# Fitting a minibinder to a ClbS/DfsB family protein

A surface that mixes greasy and charged side chains poses a chemical problem: a binder must cover the nonpolar groups without cutting the charges off from water or a partner. This site, on a ClbS/DfsB family four-helix bundle protein from Lacticaseibacillus, presented aromatic rings, leucine and methionine alongside lysines and arginines. Every structure described here, like every gain, loss or lack of change, was computed rather than measured.

Target sequence: MILATFERHDKLDQILSDMSDEELNGTFPFKGRDRNVRDVLVQLAAWQKMYLDWSKANLAGTAKRFMPKPYSWKNSGKLSRKIWQANQKTTLTEAKKAFESLYSDLMDQFEQANNEEMFLRGFYPWTGSLSLGEFATMVASTHYAWAIKVLTQYLKTTRAEKPLAKTK

Starting minibinder, 77 residues: MTRAELVQELRDAADTLQALLDRKRRHPEKSSPDDREGPANRIAKIAAALAAGTSTDLELIFRIYQAKEVIADILAE

Computed backbone of the complex, before any changes:
């Protein structure tokens, strides 16, 4: 569980480190909410912060839903758009720093938690059918997988000037 | 839960979401396009997870959790 989250973060870090400065600062050649690498990192940081804020509040005794009102999983795309709108002045450097800081905080929570508190399903009633660690992993892994897919497609499209791998 | 039980529970959740979406579509004066888009997007994500072949049991369980939250939210409207 913790290893899978580490592996996806490591893959994402590898993808980012393989980008040139032009690629890191470029605009995606496809349509969508997210226009560049900064926009992707902003989403990753925001969803990790949501997990940490939610878990900390409930651990401290404050009942709180994961999805902040007025949002729920039915309109999570609206929340992601609000996050995107609020961060149009955030620099790539700031977004990367926030993401890495929040990833470090997630790993610290995993390392410091008692095994039952983190990995036993039903230990906390507010985590539903998942353990806290399973919930944390799936929130992170879902966004890491999405980010890896988006950035891989971006690089594939941008680098298509050498089409030997893309014959009919 | 077995993988077969997870798949069935996820299909049942998608069927419930579809029924709720169909009800919203029959009464468009009582819902916005945004209110209909949410459940439709969730159904599509369930279908993608089931079709991928590489989805882990944990990924299916998380999709069930998400679907149940959407269903509960719609029923509380």
């Amino acid at each position: 569980m913790i290893l899978a989250t580490f592996e996806r973060h490591d893959k994402l870090d590898q993808i980012l480190s393989d980008m040139s400065d032009e690629e890191l600062n470029g605009t995606f050649p496809f349509k969508g909410r997210d226009r560049n690498v900064r926009d992707v990192l902003v989403q990753l940081a925001a969803w990790q912060k949501m997990y940490l804020d939610w878990s900390k509040a409930n651990l401290a005794g404050t009942a709180k839903r994961f999805m902040p009102k007025p949002y729920s999983w039915k309109n999570s795309g609206k929340l992601s758009r609000k996050i995107w709108q609020a961060n149009q002045k955030t620099t790539l450097t700031e977004a990367k720093k926030a993401f890495e800081s929040l990833y470090s905080d997630l790993m610290d929570q995993f390392e410091q938690a008692n095994n039952e508190e983190m990995f036993l399903r039903g230990f906390y009633p507010w985590t539903g059918s998942l353990s806290l660690g399973e919930f944390a992993t799936m929130v992170a892994s879902t966004h890491y997988a999405w980010a890896i897919k988006v950035l891989t497609q971006y690089l594939k499209t941008t680098r298509a000037e050498k089409p030997l791998a893309k014959t009919k | 839960m077995t993988r077969a039980e997870l798949v069935q529970e996820l299909r049942d959740a998608a069927d419930t979401l579809q029924a709720l979406l169909d009800r919203k579509r029959r009464h468009p004066e009582k819902s916005s396009p945004d209110d209909r888009e949410g459940p439709a997007n969730r159904i599509a994500k369930i279908a993608a997870a089931l079709a991928a072949g590489t989805s882990t049991d944990l990924e299916l369980i998380f999709r069930i959790y998400q679907a149940k939250e959407v269903i509960a939210d719609i029923l509380a409207e």

The binder initially made most of its contacts through helix 3, which lay against target Trp73, Leu130, Phe135 and Met138, among others. Helix 2 reached target Lys78 and the backbone of Trp73. Each variant was built from the incumbent, the best design up to that point, and compared with it.

## G38D

What G38D did, in the prediction, was reduce binding sharply. Binder Gly38, in helix 2, had only grazed target Lys74, and with aspartate there the binder could not be placed reliably. An acid near a lysine looked reasonable, and the contacts did not explain the loss.

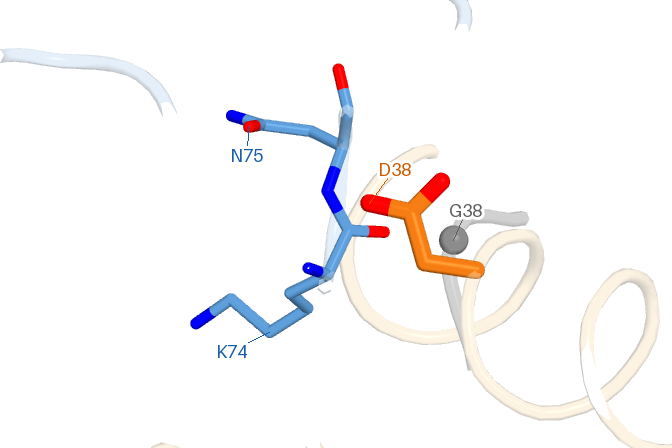
G38D beside target Lys74 and Asn75, with the old residue in gray, the new one in orange and the target's residues in blue. Throughout, dashed lines are the polar contacts of just the one model drawn; the discussion ignores those that don't recur across predictions.

## D73I

Our model suggested that D73I hindered recognition of the target. Binder Asp73, in helix 3, had formed a hydrogen bond with target Ser72, which an isoleucine side chain cannot do. That loss was a plausible cause, although the variant gave no trustworthy complex to inspect.

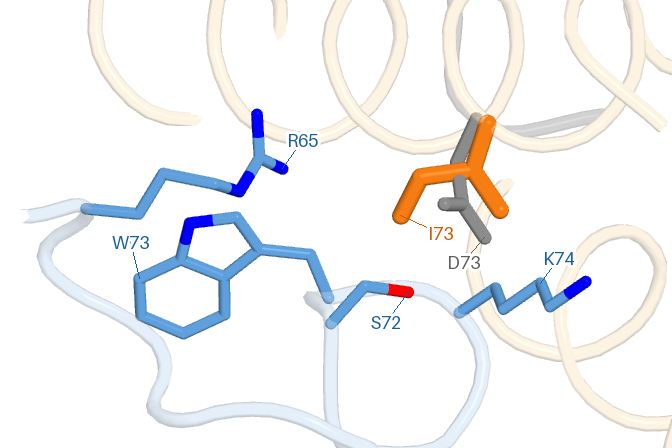
D73I, overlaid on the earlier design's pose, with target Arg65, Ser72, Trp73 and Lys74.

## G38P

It seemed that G38P left predicted affinity for the target lower. Binder Gly38 had little contact to lose, and the variant's position on the target was uncertain. Proline lacks the amide hydrogen used in helical hydrogen bonding and restricts the backbone, so it may have distorted helix 2 at this point.

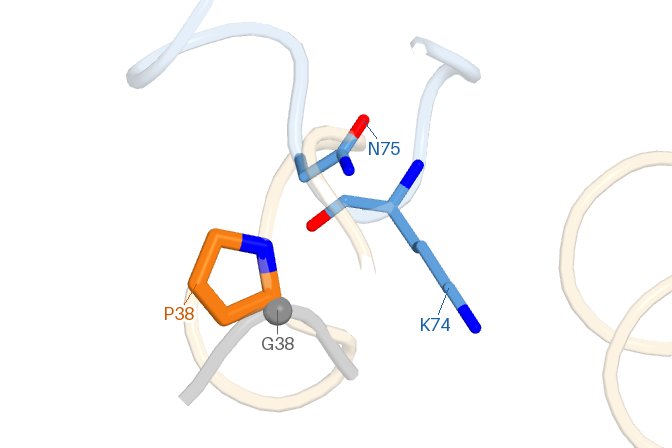
G38P, superimposed on the earlier design's pose, near target Lys74 and Asn75.

## R3Y

There was reason to expect that R3Y made binding much weaker. Binder Arg3, in helix 1, had no lasting contact with the target, yet the tyrosine variant found no convincing way to dock. An effect on the binder's own fold was possible, but the interface offered no explanation.

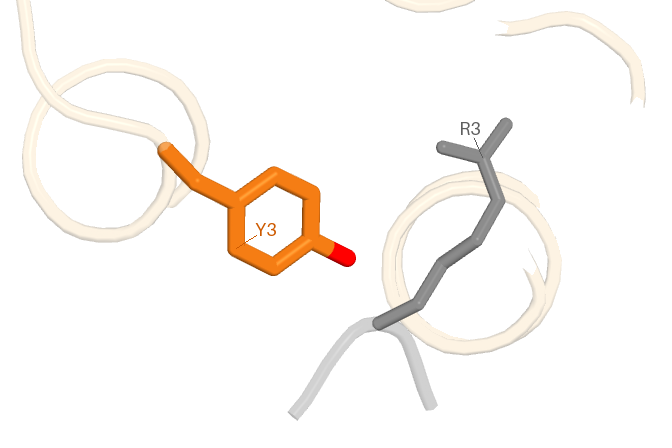
R3Y, overlaid on the earlier design's pose, with no target residue near enough to be drawn.

## E59S

Adding E59S to the binder was predicted to make binding far weaker. Binder Glu59, in helix 3, had formed a salt bridge with target Arg8 and rested against Met138. Short, neutral serine could probably do neither, and no dependable bound arrangement emerged. The starting design remained the incumbent.

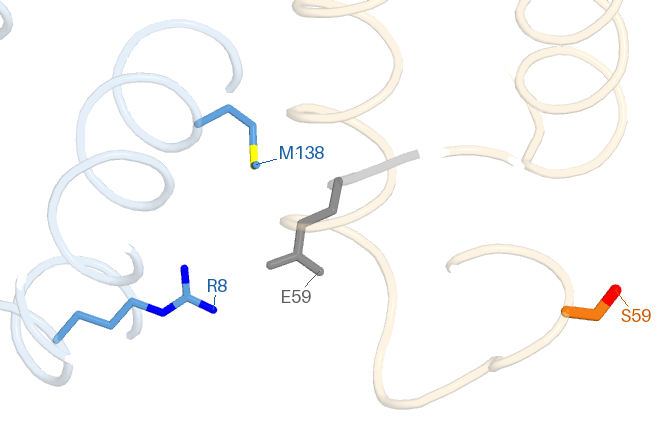
E59S, placed on the earlier design's pose, with target Arg8 and Met138.

## R42F

The computed verdict on R42F was greatly improved binding. Binder Arg42, in helix 2, had made a hydrogen bond to the backbone of target Trp73, whereas phenylalanine lay against both Trp73 and Lys74. Binder Pro39 also settled onto target Lys74, and binder Phe62 reached target Phe135.

In exchange, binder Tyr65 lost its hydrogen bond to target Trp73, and binder Glu77 its salt bridge with target Lys74. Exposed polar interactions compete with water and often yield little, so covering the tryptophan ring and the lysine's hydrocarbon stem was probably worth more. This variant became the incumbent.

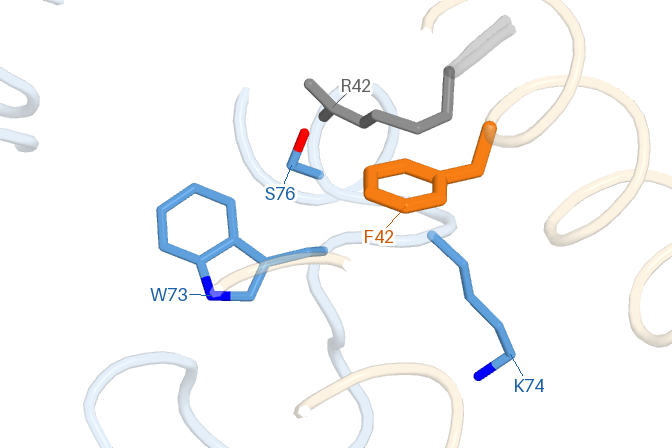
R42F with target Trp73, Lys74 and Ser76.

## D34F+E69K

What D34F+E69K did, basically, was cut predicted binding severely. In the binder, Asp34 of helix 2 had paired with target Lys78, and Glu69 of helix 3 had leaned on target Trp73. The variant had no credible placement. Removing two acids and adding a base may have suited this lysine-bearing surface poorly, but neither replacement could be blamed alone.

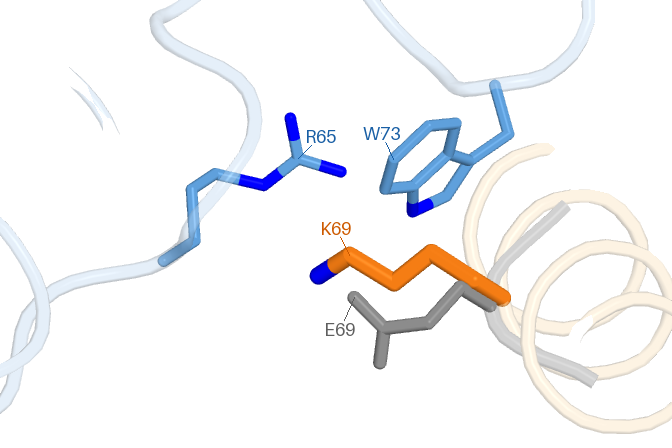
E69K, overlaid on the earlier design's pose, with target Arg65 and Trp73.

## I61W+E77Y

Our model suggested that I61W+E77Y greatly hindered recognition. Binder Ile61, in helix 3, had touched target Ser129 and Leu130; tryptophan kept Ser129 but exchanged Leu130 for Arg121. At the binder's tail, Glu77 had just brushed target Lys74, and tyrosine found no consistent partner. Giving up the nonpolar leucine contact may have hurt, though the two replacements were not separated.

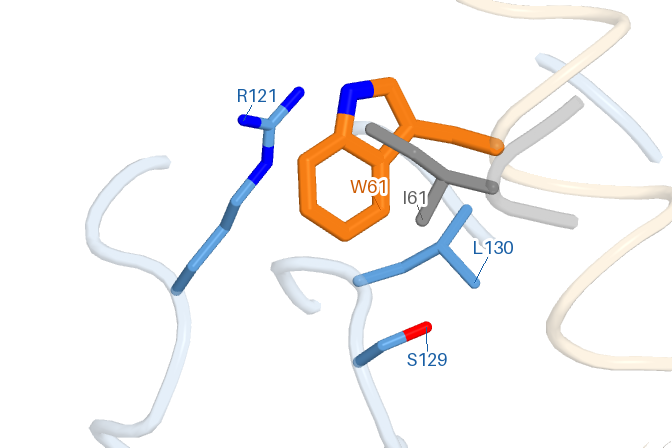
I61W with target Arg121, Ser129 and Leu130.

## Y65M

Y65M appeared to leave modelled affinity lower. Binder Tyr65, in helix 3, had spanned target Trp73, Leu130 and Phe135, while methionine retained only Phe135. Binder Glu69 gained a hydrogen bond to target Trp73, and binder Asp73 lost its bond to target Ser72. A slender, flexible chain presumably filled this space less well than a broad ring.

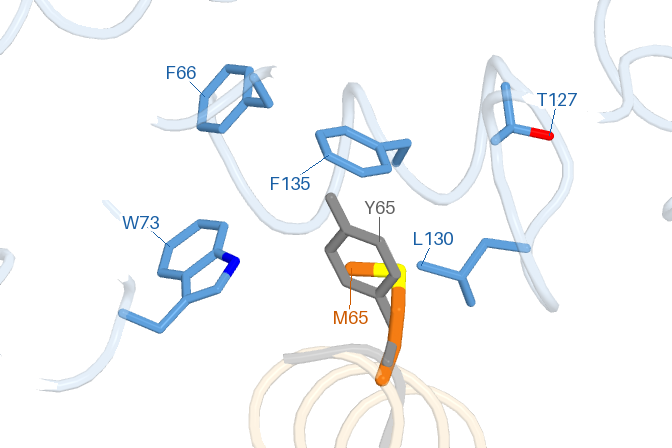
Y65M among target Phe66, Trp73, Thr127, Leu130 and Phe135.

## I61V+E77D

There was reason to expect weaker binding from I61V+E77D. Each replacement shortened a binder side chain by one carbon. Val61 still met target Leu130 but no longer Ser129, and Asp77 lacked even the glancing contact with target Lys74. Reduced reach was a plausible cause, at either position or both.

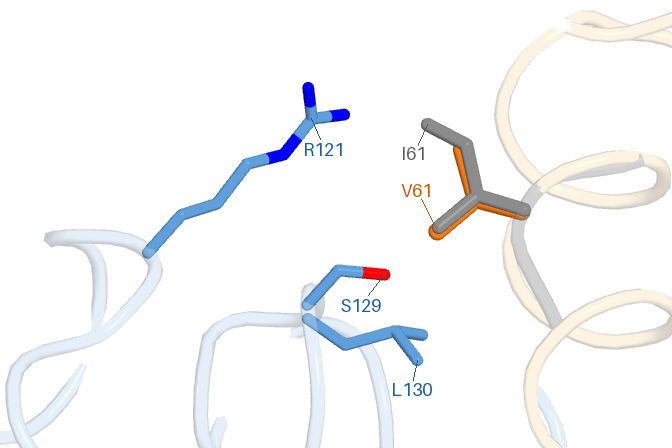
I61V with target Arg121, Ser129 and Leu130.

## E69F

Adding E69F was expected to make binding much weaker. Binder Glu69 had lain against target Trp73, and with phenylalanine the complex could not be modelled with confidence. A nearby tryptophan thus did not guarantee that another ring would fit. Together with the earlier variant containing E69K, this hinted that glutamate's charge or shape mattered here.

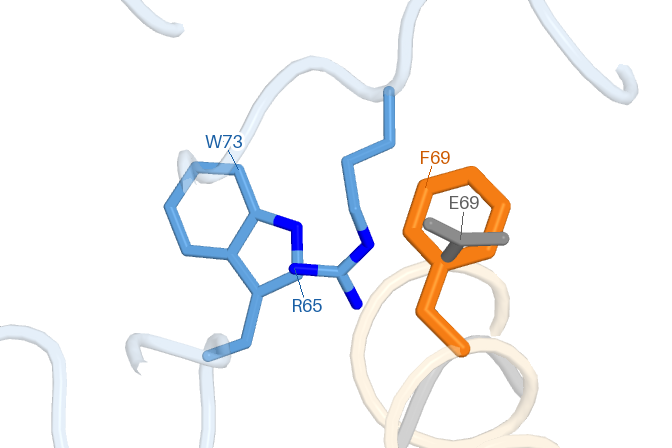
E69F, superimposed on the earlier design's pose, with target Arg65 and Trp73.

## V70S

The model's verdict on V70S was greatly reduced binding. Binder Val70, in helix 3, had nestled against target Trp73 and Lys74, and the serine variant had no well-defined docking position. Trading a branched hydrocarbon for a small hydroxyl-bearing group probably removed useful nonpolar cover from this target loop.

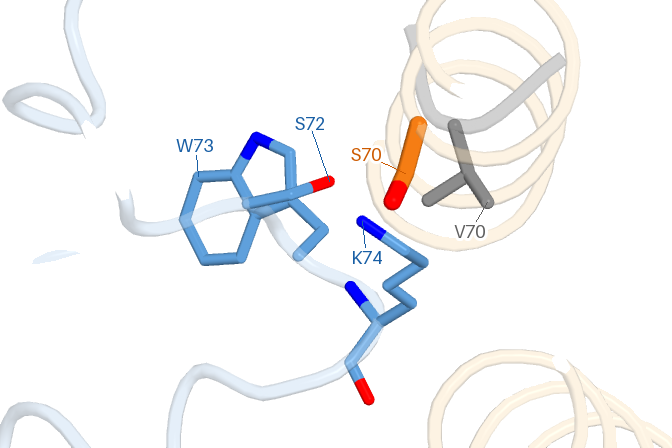
V70S, overlaid on the earlier design's pose, with target Ser72, Trp73 and Lys74.

## F42N+F62I

What F42N+F62I did was reduce computed binding. Binder Asn42 lost the phenylalanine's hold on target Trp73 and Lys74. In helix 3, binder Phe62 had touched target Trp73, Leu130, Phe135 and Met138, whereas isoleucine reached only Thr137 and Met138.

The binder also shifted. Its Pro39, Leu58 and Ile61 left target Lys74, Met138 and Leu130, respectively, while its Asp34, Leu58 and Glu59 picked up contacts with target Lys78, Met1 and Arg8. The rings may have anchored the original orientation, but their individual shares were unresolved.

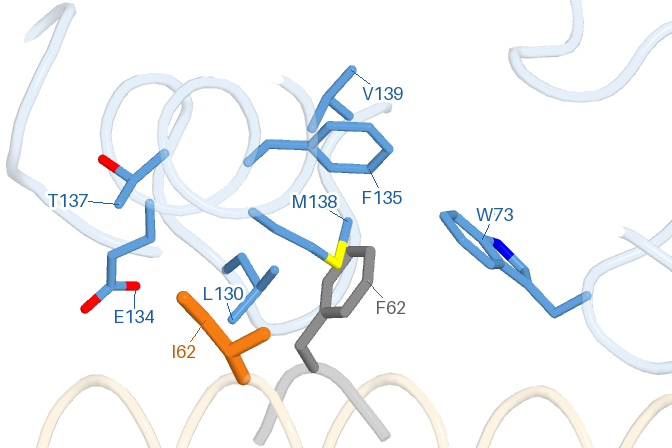
F62I with target residues including Trp73, Leu130, Phe135, Thr137 and Met138.

## F42W

Our model suggested that F42W strongly hindered recognition. Binder Trp42 lay against target Trp73 and hydrogen-bonded to its backbone, but neither it nor binder Pro39 retained packing against target Lys74. That lysine instead formed salt bridges with binder Glu77 and Asp73, the latter leaving target Arg65. Binder Tyr65 regained its hydrogen bond to target Trp73.

This resembled the polar arrangement seen with Arg42, suggesting that phenylalanine's advantage lay in its fit against the lysine and that aromatic character alone was insufficient. The R42F design remained the incumbent.

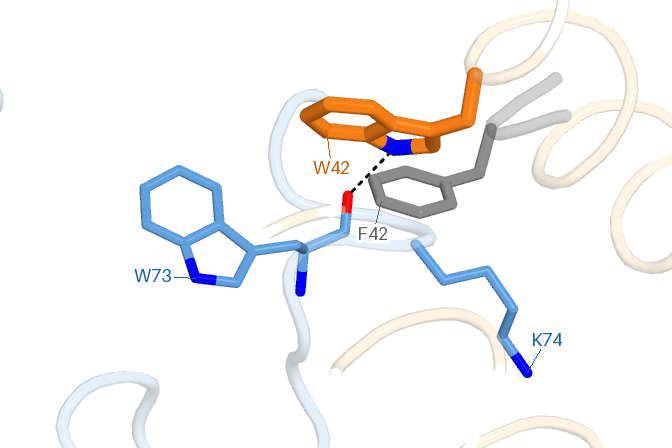
F42W with target Trp73 and Lys74.

## P39L+I61R

It seemed that P39L+I61R left predicted affinity higher. In helix 2, binder Leu39 kept proline's contact with target Lys74. Binder Arg61 retained target Leu130, hydrogen-bonded to the backbone of Ser129 and lay alongside Arg121, despite their like charges. Binder Asp35 gained a salt bridge with target Lys74 and binder Tyr65 reached target Thr127, while binder Asp73 lost its hydrogen bond to target Ser72.

Arginine's hydrocarbon stem and polar tip may have suited this mixed patch, and leucine may have eased helix 2, but neither could be credited separately. Both were carried forward in the new incumbent.

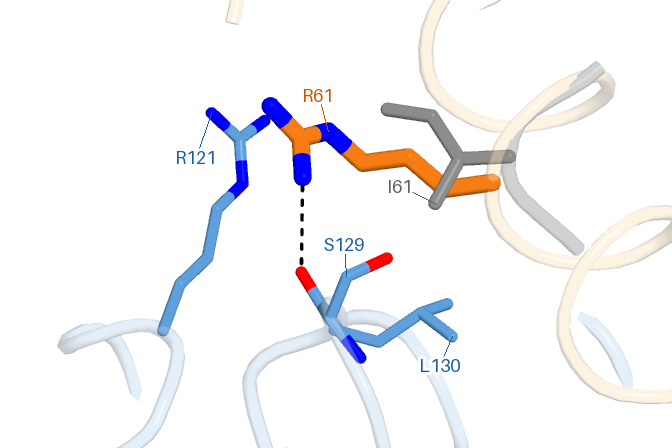
I61R with target Arg121, Ser129 and Leu130.

## E59D

There was reason to expect that E59D made binding neither appreciably stronger nor weaker. Binder Glu59 had rested on target Met138, which the shorter aspartate scarcely reached, so that packing apparently mattered little. The contrast with E59S suggested that charge counted more than length, although serine was tested in a different background. The incumbent kept glutamate.

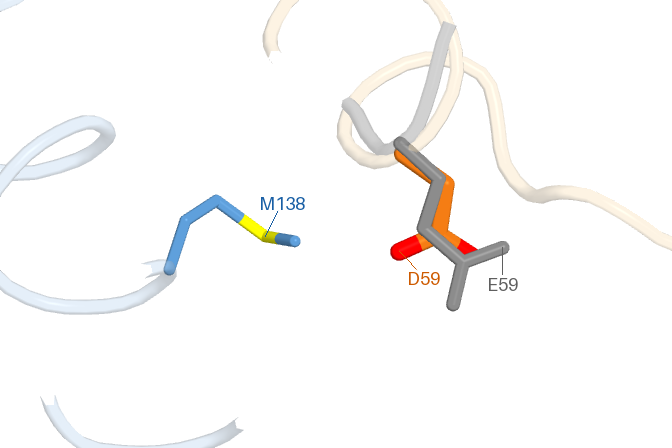
E59D beside target Met138.

## G38D with Leu39, Phe42 and Arg61 in the binder

Adding G38D to this incumbent was predicted to make binding tighter. Where binder Gly38 had only skimmed target Lys74, aspartate pressed against Lys74 and Asn75 and formed a salt bridge with Lys78. Binder Asp34 gave up its own bridge to that lysine, and binder Glu59 lost its packing against target Met138.

The same replacement had been strongly unfavorable in the starting design. The intervening changes may have seated helix 2 so that the aspartate could reach a partner. This variant became the incumbent.

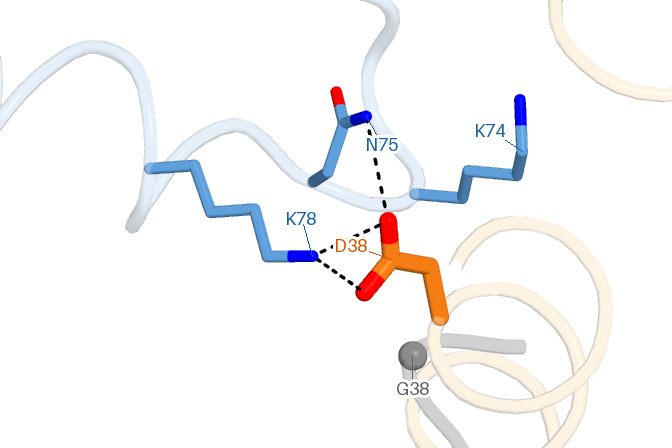
G38D with target Lys74, Asn75 and Lys78.

## The best design and what the target wanted

The best design overall carried G38D+P39L+R42F+I61R. Its predicted binding was far better than that of the start, and its interface was modelled with confidence.

Final sequence: MTRAELVQELRDAADTLQALLDRKRRHPEKSSPDDREDLANFIAKIAAALAAGTSTDLELRFRIYQAKEVIADILAE

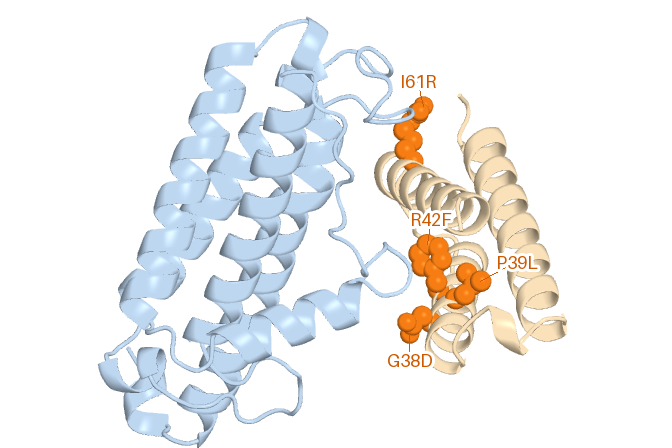
The whole final complex, with the target in pale blue, the binder in pale orange and the side chains that differ from the start as orange spheres.

Above all, the predictions favored close packing around target Trp73 and Lys74. Binder Phe42 and Val70 touched both, with Leu39 against the lysine and Gln66 and Glu69 against the tryptophan. Position 42 did much better with phenylalanine than with arginine or tryptophan. Aromatic rings at binder positions 62 and 65 extended this cover to target Leu130 and Phe135, with the clearer evidence for Tyr65, while binder Leu58 and Phe62 covered target Met138.

Around that core, the predictions favored acids facing the target's bases: binder Asp35 with Lys74, Asp38 with Lys78 and Asp73 with Arg65. Binder position 59 accepted either acid, and position 61 accommodated a long side chain able to bond to the target's backbone, at least in company with Leu39.

The predictions disfavored serine at binder position 59 or 70, methionine at 65, proline at 38, and the tested departures from the acids at 69 and 73. They also argued against trading packing on target Lys74 for extra polar bonds, and they favored Asp38 only once the other retained replacements were in place.